Side-chain swaps in a minibinder against a UspA family protein

An arginine at the end of a target strand stood out at the site studied here, a positive charge beside a largely hydrophobic surface. The target was a nucleotide-binding universal stress protein of the UspA family, and the binder was a 66-residue minibinder. All structures were modelled, and every outcome was a prediction drawn from the modelled interface, not a measurement.

Target sequence: MEEALPTPRSIIVGIDGSEPSRAALRYAAEIGPKLGLPVEAVVVWDYPTLAWGDAYYYPESAESLRSNAERLLAVEVERAFPAGTPAWLRTGIRQGGAAHELIDASRDAAMLVVGTRGHGGFTGLLLGSVSSSCVSHAHCPVLVVRGEASISAEETS

Starting binder sequence: MELDIALNPYRFITVEVDDDTGNILGIRIEERDDDGDYFEYEYTEDLVGMSFPDLLREVLEYAENQ

This is the structural model for those sequences.
């Protein structure tokens, strides 16, 4: 029931500190300005999954878990942009299942960018569970950045 | 460099990009039907030679019209 709005839609990248997420952010940073689109780096946090009966008594509060997510986001942004945060970069924190929250965010996104460590043809893509869910269920195009494994291995030997 | 764009769960585009120029060298389209059968063909028309950002712009416009 929403009207079409003339609002800028973002390229969304999920950040979890992994090398695939770093590759995804790096590539999104390269293409976003060229397309005239903002890039939004998002960390998704949730309560631990071990919560049998005693979840209410977890030592970590929601504020602590959110603070950890904010710290991860800050570290990864500084890693990607050591000279300072670009004006076109936005950041966000979401709470819930990582795949679910990114798929939900895709409804208002121009594109999701996800990473993978391996590749092959269509049937040979080696996606993590979050990336695989995004490819299958996102409401916008998904750009898959092939992982640094092929590049990093050559450079670090 | 190769990049994959998932337009939807059934259709993927693999794009080969010249690292030096940023131009598209080749496009391969992969489709999967409901039975999981795999189809693949190369696209050799007006999109080859285009810059990768321009291709992405076309993809985004396509997605908006779905």

In the starting model, the binder's first strand paired with the target's backbone at Val142 and Val144, while its Glu2 and Asp4 formed salt bridges with that arginine, Arg146. The binder's helix lay across target residues including Tyr27, Ile31, Lys34, Leu35 and Pro141. A script chose the swaps, and each design was compared with the parent sequence, meaning the best one up to that point.

Design 1. F12R replaced a phenylalanine on the binder's second strand that rested against the target's Phe122 and Leu125. In the computational screen, the swap was predicted to weaken binding, and it was dropped. The complex could not be modelled reliably, so the new contacts were unknown. Arginine may have been a poor partner for these nonpolar neighbours.

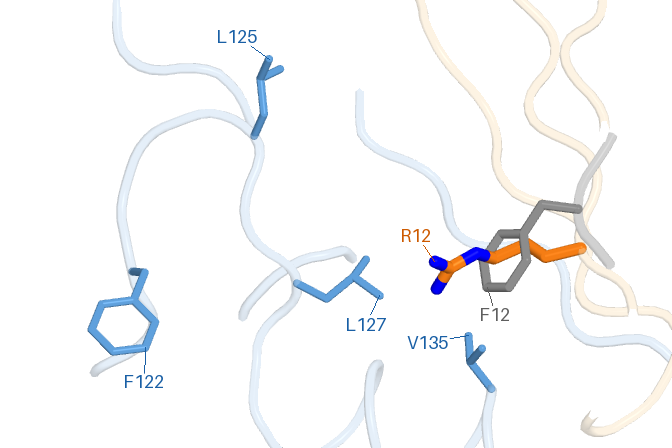
F12R near the target's Phe122, Leu125, Leu127 and Val135, with the old side chain in gray, the new one in orange and target residues in blue. Dashes in these pictures mark polar contacts in a single prediction; the text goes by what most predictions agree on, which may be fewer bonds.

Design 2. D4L removed a first-strand aspartate that formed a salt bridge with the target's Arg146 and a backbone hydrogen bond with Val144. Computed binding was on par with that of the parent sequence, which was retained. Leucine kept the hydrogen bond and lay against the target's Leu125 and Val144, so nonpolar contact may have offset the lost charge pair.

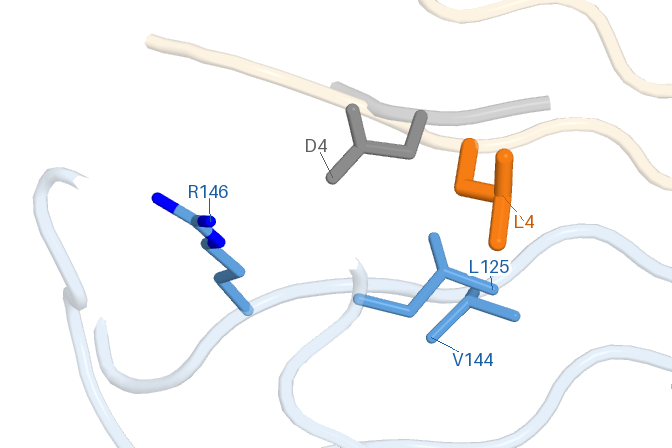
D4L beside the target's Leu125, Val144 and Arg146.

Design 3. E2D shortened the binder's other salt-bridge partner for the target's Arg146. In this variant, the modelled association was weaker than in the parent sequence, and the swap was discarded. No dependable binding geometry emerged. Aspartate carries the same charge with one methylene less, so reach may have mattered.

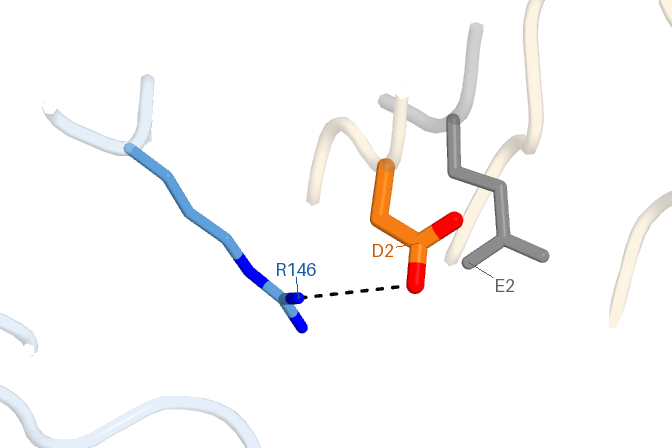
E2D beside the target's Arg146.

Design 4. L60I altered a leucine in the binder's helix that touched the target's Ala110. The variant was expected to gain affinity and became the parent sequence. Isoleucine contacted both Ala110 and Met111, and elsewhere the binder's Asp4 settled against the target's Val144. Because the two side chains are isomers, the gain probably reflected shape, with branching nearer the backbone suiting this patch.

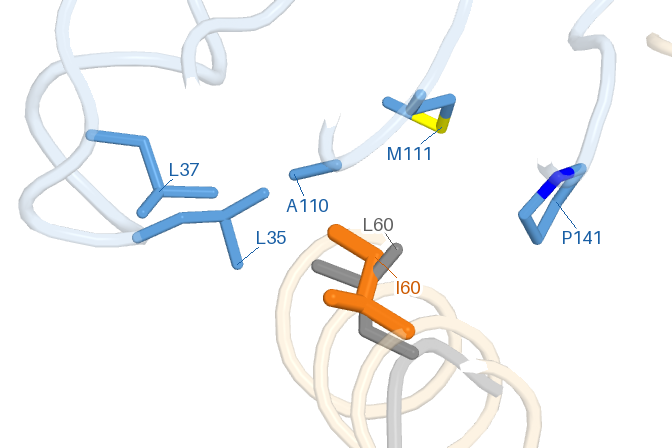
L60I among the target's Leu35, Leu37, Ala110, Met111 and Pro141.

Design 5. A63M lengthened a helix residue that sat against the target's Pro141. The screen predicted essentially unchanged binding, and alanine stayed. Methionine touched the same proline and found no further partner, which suggested that the extra length was accommodated but added little.

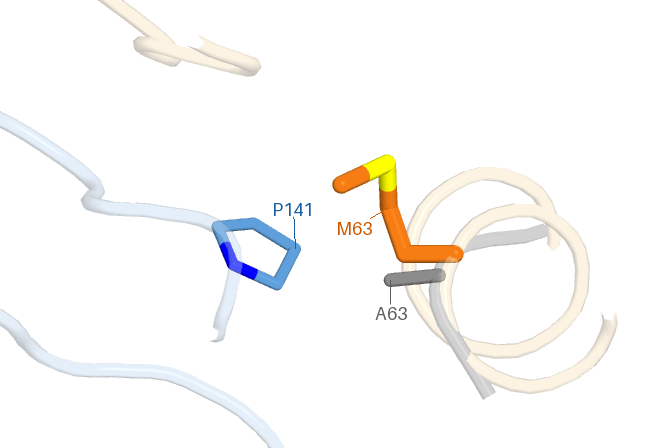
A63M beside the target's Pro141.

Design 6. E2R reversed the charge of the binder's Glu2, which in the current parent sequence only grazed the target's Arg146. Binding was computed to be comparable, and the swap was not adopted. The new arginine also made only marginal contact with Arg146, while the binder's Asp4 lost its side-chain contact with Val144. With no firm salt bridge to break, charge reversal apparently cost little.

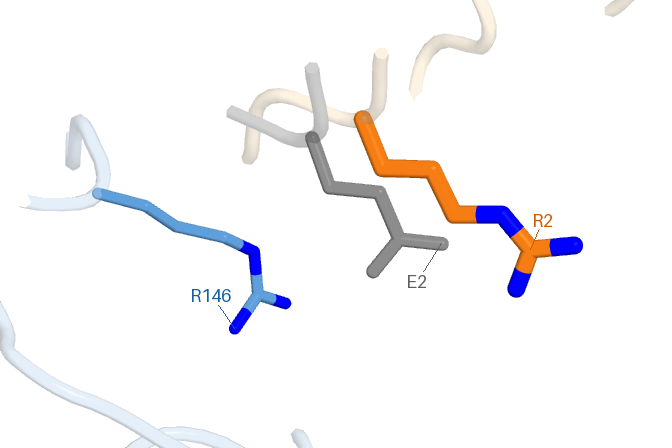
E2R near the target's Arg146.

Design 7. V59M changed another helix residue in contact with the target's Pro141. The modelled association was far weaker than in the parent sequence, so valine was kept. The variant could not be placed on the target with confidence. One possible explanation was that position 59, a helical turn from position 63, had much less room for a long side chain.

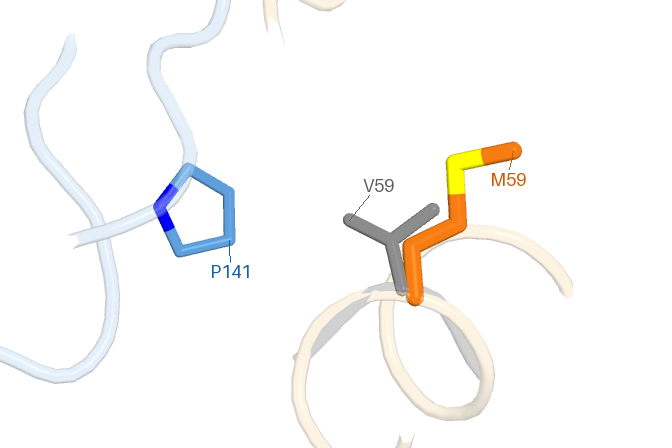
V59M beside the target's Pro141.

Design 8. R11I replaced a second-strand arginine that had no persistent contact with the target. The variant was expected to gain affinity, and the swap was carried forward with L60I. Isoleucine did not engage the target either, although the binder's Leu56 now reached the target's Leu143. The effect was presumably indirect, perhaps because β-branched residues favor strand conformations, but the contacts did not establish a cause.

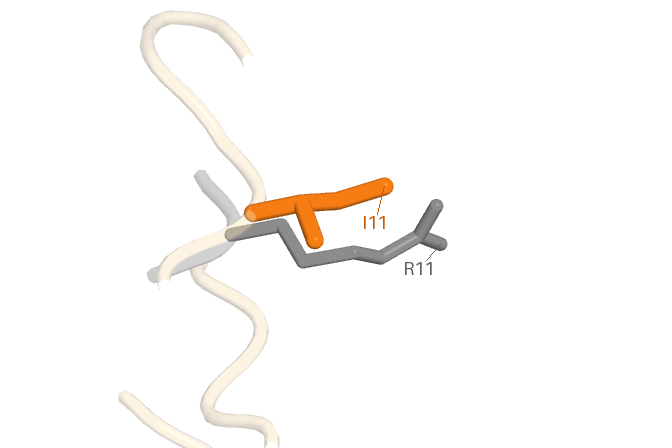
R11I, with no target residue close enough to be drawn.

Design 9. P53V replaced a proline in the binder's helix that lay against the target's Lys34. The swap was predicted to strengthen binding and joined the parent sequence. Valine retained Lys34 and added Leu35, while the binder's Leu3 gained contact with the target's Leu143. Its branched nonpolar side chain probably covered this face of the target's helix more fully than the proline ring had.

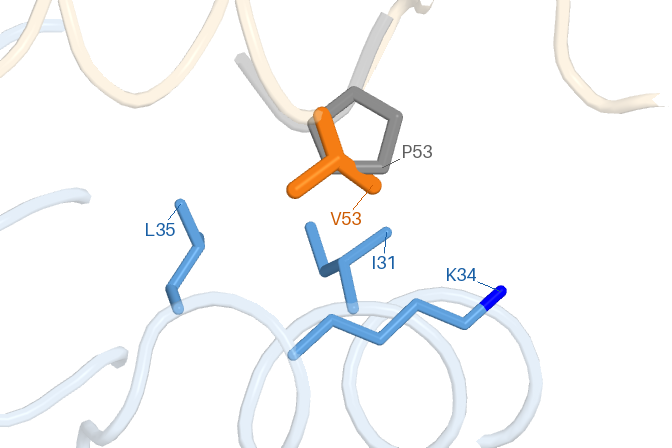
P53V beside the target's Ile31, Lys34 and Leu35.

Design 10. F12E put an acid in place of the binder's Phe12, which by then rested on the target's Val135. Computed binding roughly matched that of the parent sequence, and phenylalanine was retained. Glutamate made no lasting contact with the target. The ring was thus apparently dispensable in this background, and charge alone seemed an insufficient explanation for the F12R result.

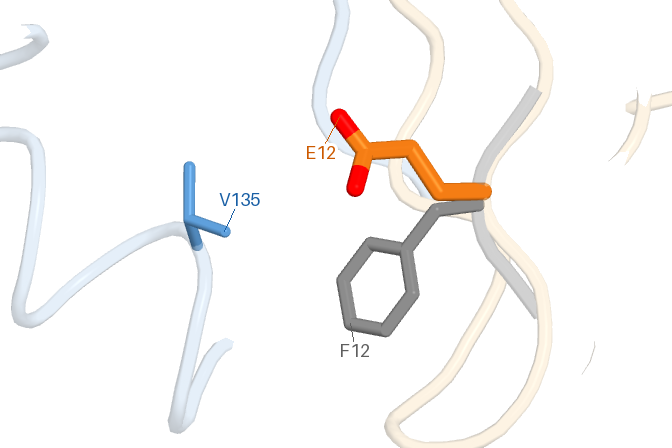
F12E near the target's Val135.

Design 11. D4K reversed the charge of the binder's Asp4, which touched and hydrogen-bonded to the target's Val144 and paired with Arg146. The modelled association was weaker than in the parent sequence, and the swap was set aside. Lysine kept the backbone hydrogen bond but lay against the target's Phe122 and Leu125, and the binder's Leu3 lost contact with Leu143. Unlike leucine earlier, it gave up the salt bridge without packing on Val144, and it may have been repelled by Arg146.

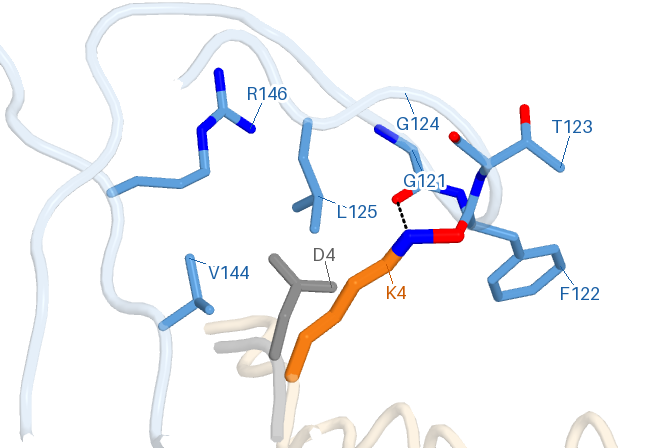
D4K with the target's Gly121 to Leu125 segment, Val144 and Arg146.

Design 12. I60F placed an aromatic ring where the binder's isoleucine met the target's Ala110 and Met111. The variant was expected to lose affinity, so isoleucine remained. Phenylalanine kept Met111 and reached Leu35 and Leu37 but left Ala110, and the binder's Arg57 no longer lay against Leu35. The larger ring probably disturbed neighbouring packing enough to outweigh its new contacts.

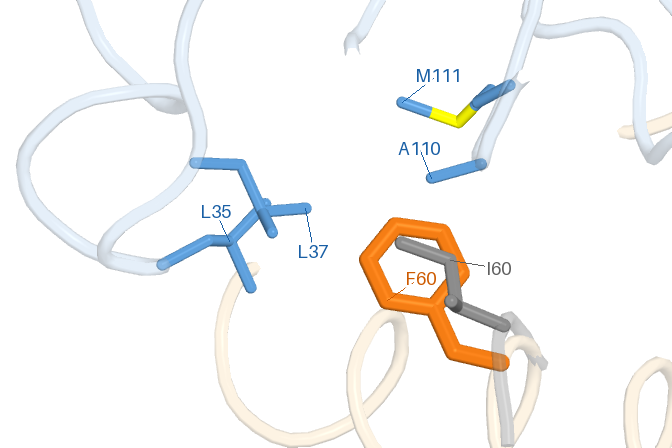
I60F among the target's Leu35, Leu37, Ala110 and Met111.

Design 13. A6L enlarged a first-strand alanine that touched the target's Val135 and formed a backbone hydrogen bond with Val142. The screen predicted weaker binding, and the swap was dropped. Leucine preserved both interactions, so the contacts did not account for the loss. Crowding between the paired strands and Val135 was a plausible cause.

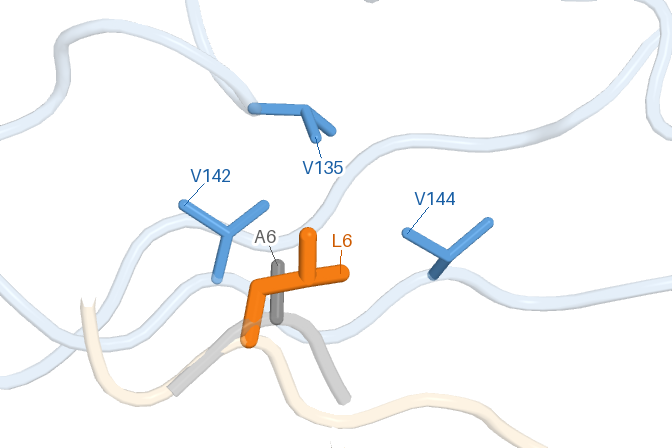
A6L beside the target's Val135, Val142 and Val144.

Design 14. A6E introduced a charge at the same alanine, next to the target's Val135 and Val142. Computed binding was far weaker than that of the parent sequence, which again stood. The Val135 contact and the backbone hydrogen bond both persisted. Glutamate likely combined excess bulk with the cost of shielding a carboxylate from water, which would explain why it fared worse than leucine.

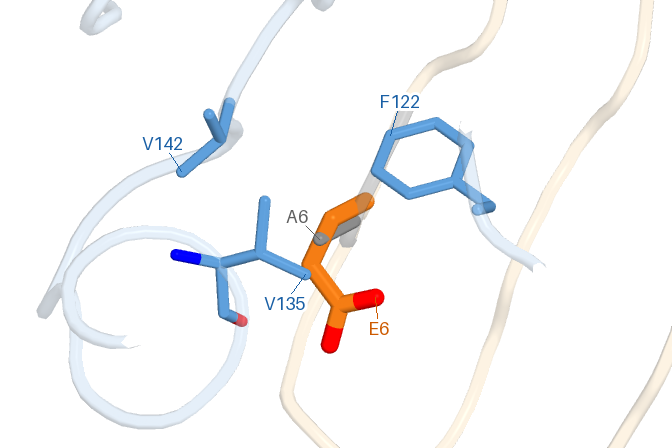
A6E near the target's Phe122, Val135 and Val142.

Design 15. D4L was tested again, now alongside R11I, P53V and L60I, replacing an aspartate that engaged the target's Val144 and Arg146. The modelled association was stronger than in the parent sequence, and the swap was adopted. Leucine kept both the hydrogen bond and the packing with Val144, although the salt bridge disappeared and the binder's Phe52 lost contact with the target's Leu143. The intervening swaps may have seated the strand so that a nonpolar side chain paid off, but the contacts did not show why the two tests differed.

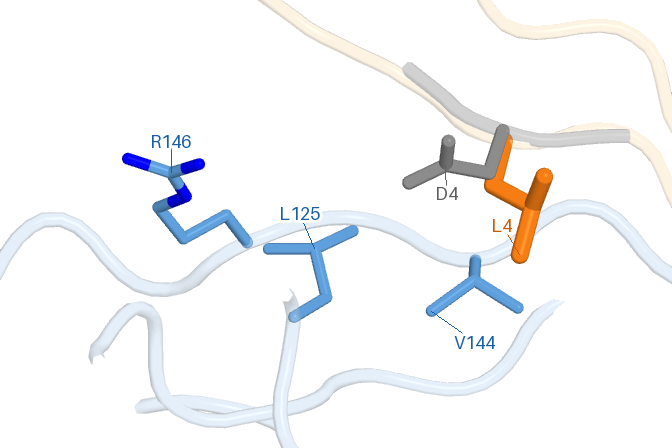
D4L near the target's Leu125, Val144 and Arg146.

Design 16. I5V trimmed a first-strand isoleucine that only brushed the target's Val142 and Leu143. The variant was expected to keep about the same affinity, and isoleucine was retained. Valine was equally peripheral, consistent with a position that needed strand character more than size. Elsewhere, the binder's Phe52 regained the target's Leu143 and its Val53 reached Ile31, without a clear predicted benefit.

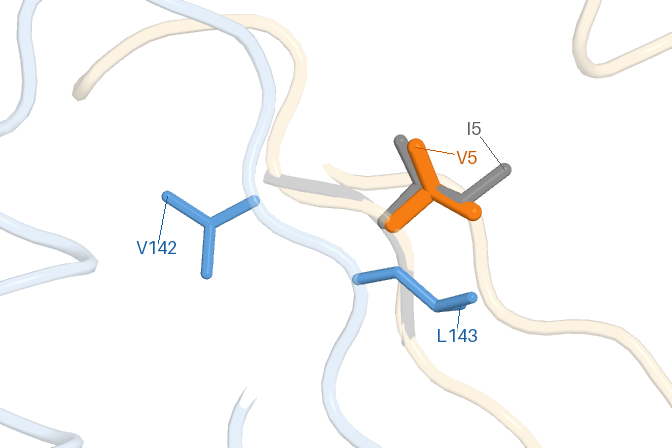
I5V near the target's Val142 and Leu143.

Design 17. F12T substituted a small polar residue for the binder phenylalanine resting on the target's Val135. The swap was predicted to weaken binding and was not kept. Threonine had no stable target contact, although the binder's Phe52 recovered Leu143. Glutamate had also lost Val135 without a penalty in an earlier parent sequence, so that contact alone did not explain the result.

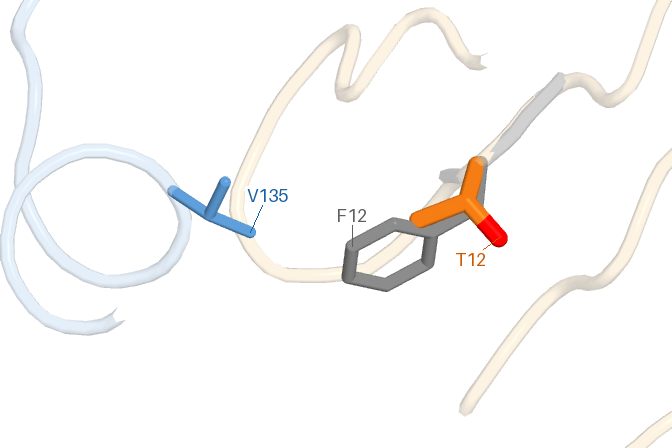
F12T near the target's Val135.

Design 18. E2R was repeated in a parent sequence whose Glu2 formed a salt bridge with the target's Arg146. Computed binding was weaker, and glutamate stayed. The new arginine only skimmed the target's Gly124. Unlike the earlier test, this one broke an established charge pair, and the binder no longer had Asp4 to partner Arg146, which probably made the reversal costly.

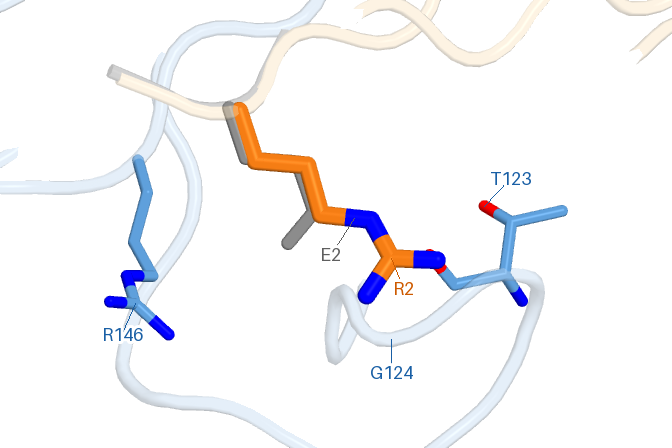
E2R near the target's Thr123, Gly124 and Arg146.

Design 19. T44V exchanged a hydroxyl for a methyl group in a binder loop that had no sustained contact with the target. The modelled association was about as strong as in the parent sequence, which was left unchanged. Valine also stayed clear of the target, as might be anticipated for a similarly shaped residue outside the interface.

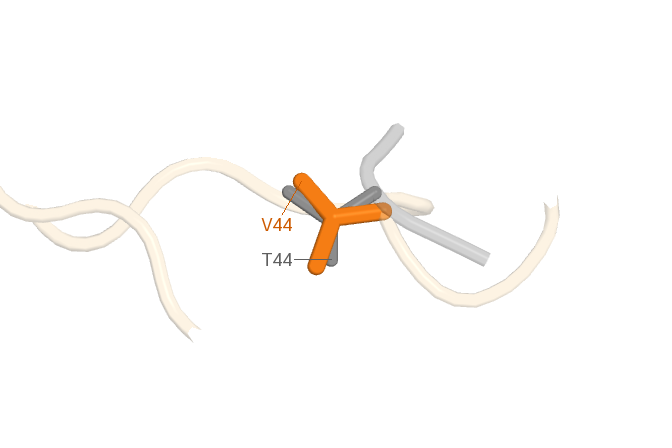
T44V, with no target residue near enough to be shown.

The best design overall was design 15, carrying D4L/R11I/P53V/L60I. It was predicted to bind far more strongly than the starting sequence, and its interface was modelled with confidence.

Final binder sequence: MELLIALNPYIFITVEVDDDTGNILGIRIEERDDDGDYFEYEYTEDLVGMSFVDLLREVIEYAENQ

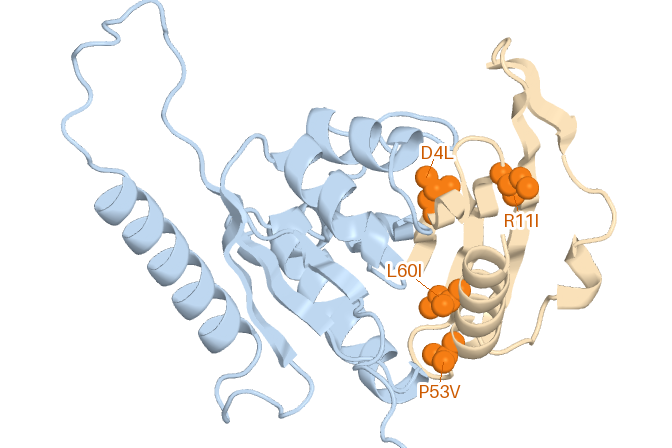
The final complex, with the target in pale blue, the binder in pale orange and the side chains that differ from the start as orange spheres.

Taken together, the predictions favored a binder strand hydrogen-bonded through positions 4 and 6 to the backbone of the target's Val144 and Val142. They favored alanine at position 6 against Val135, leucine at position 4 once the other swaps were present, and glutamate at position 2 to reach Arg146. The binder's Met1, Leu3 and Phe52 covered the target's Tyr27, and its Leu56 and Arg57 engaged the helix bearing Ile31, Lys34 and Leu35, but these positions were not varied.

On the binder's helix, the predictions favored compact, branched nonpolar residues: valine at 53 against the target's Lys34 and Leu35, valine at 59 against Pro141, and isoleucine at 60, although its contacts with Ala110 and Met111 were not evident in the final model. Isoleucine at 11 appeared to help indirectly, and nothing tested improved on phenylalanine at 12. The predictions argued against bulk or an acid at position 6, methionine at 59, phenylalanine at 60, a shorter acid at 2, and a positive charge in place of an acid paired with Arg146.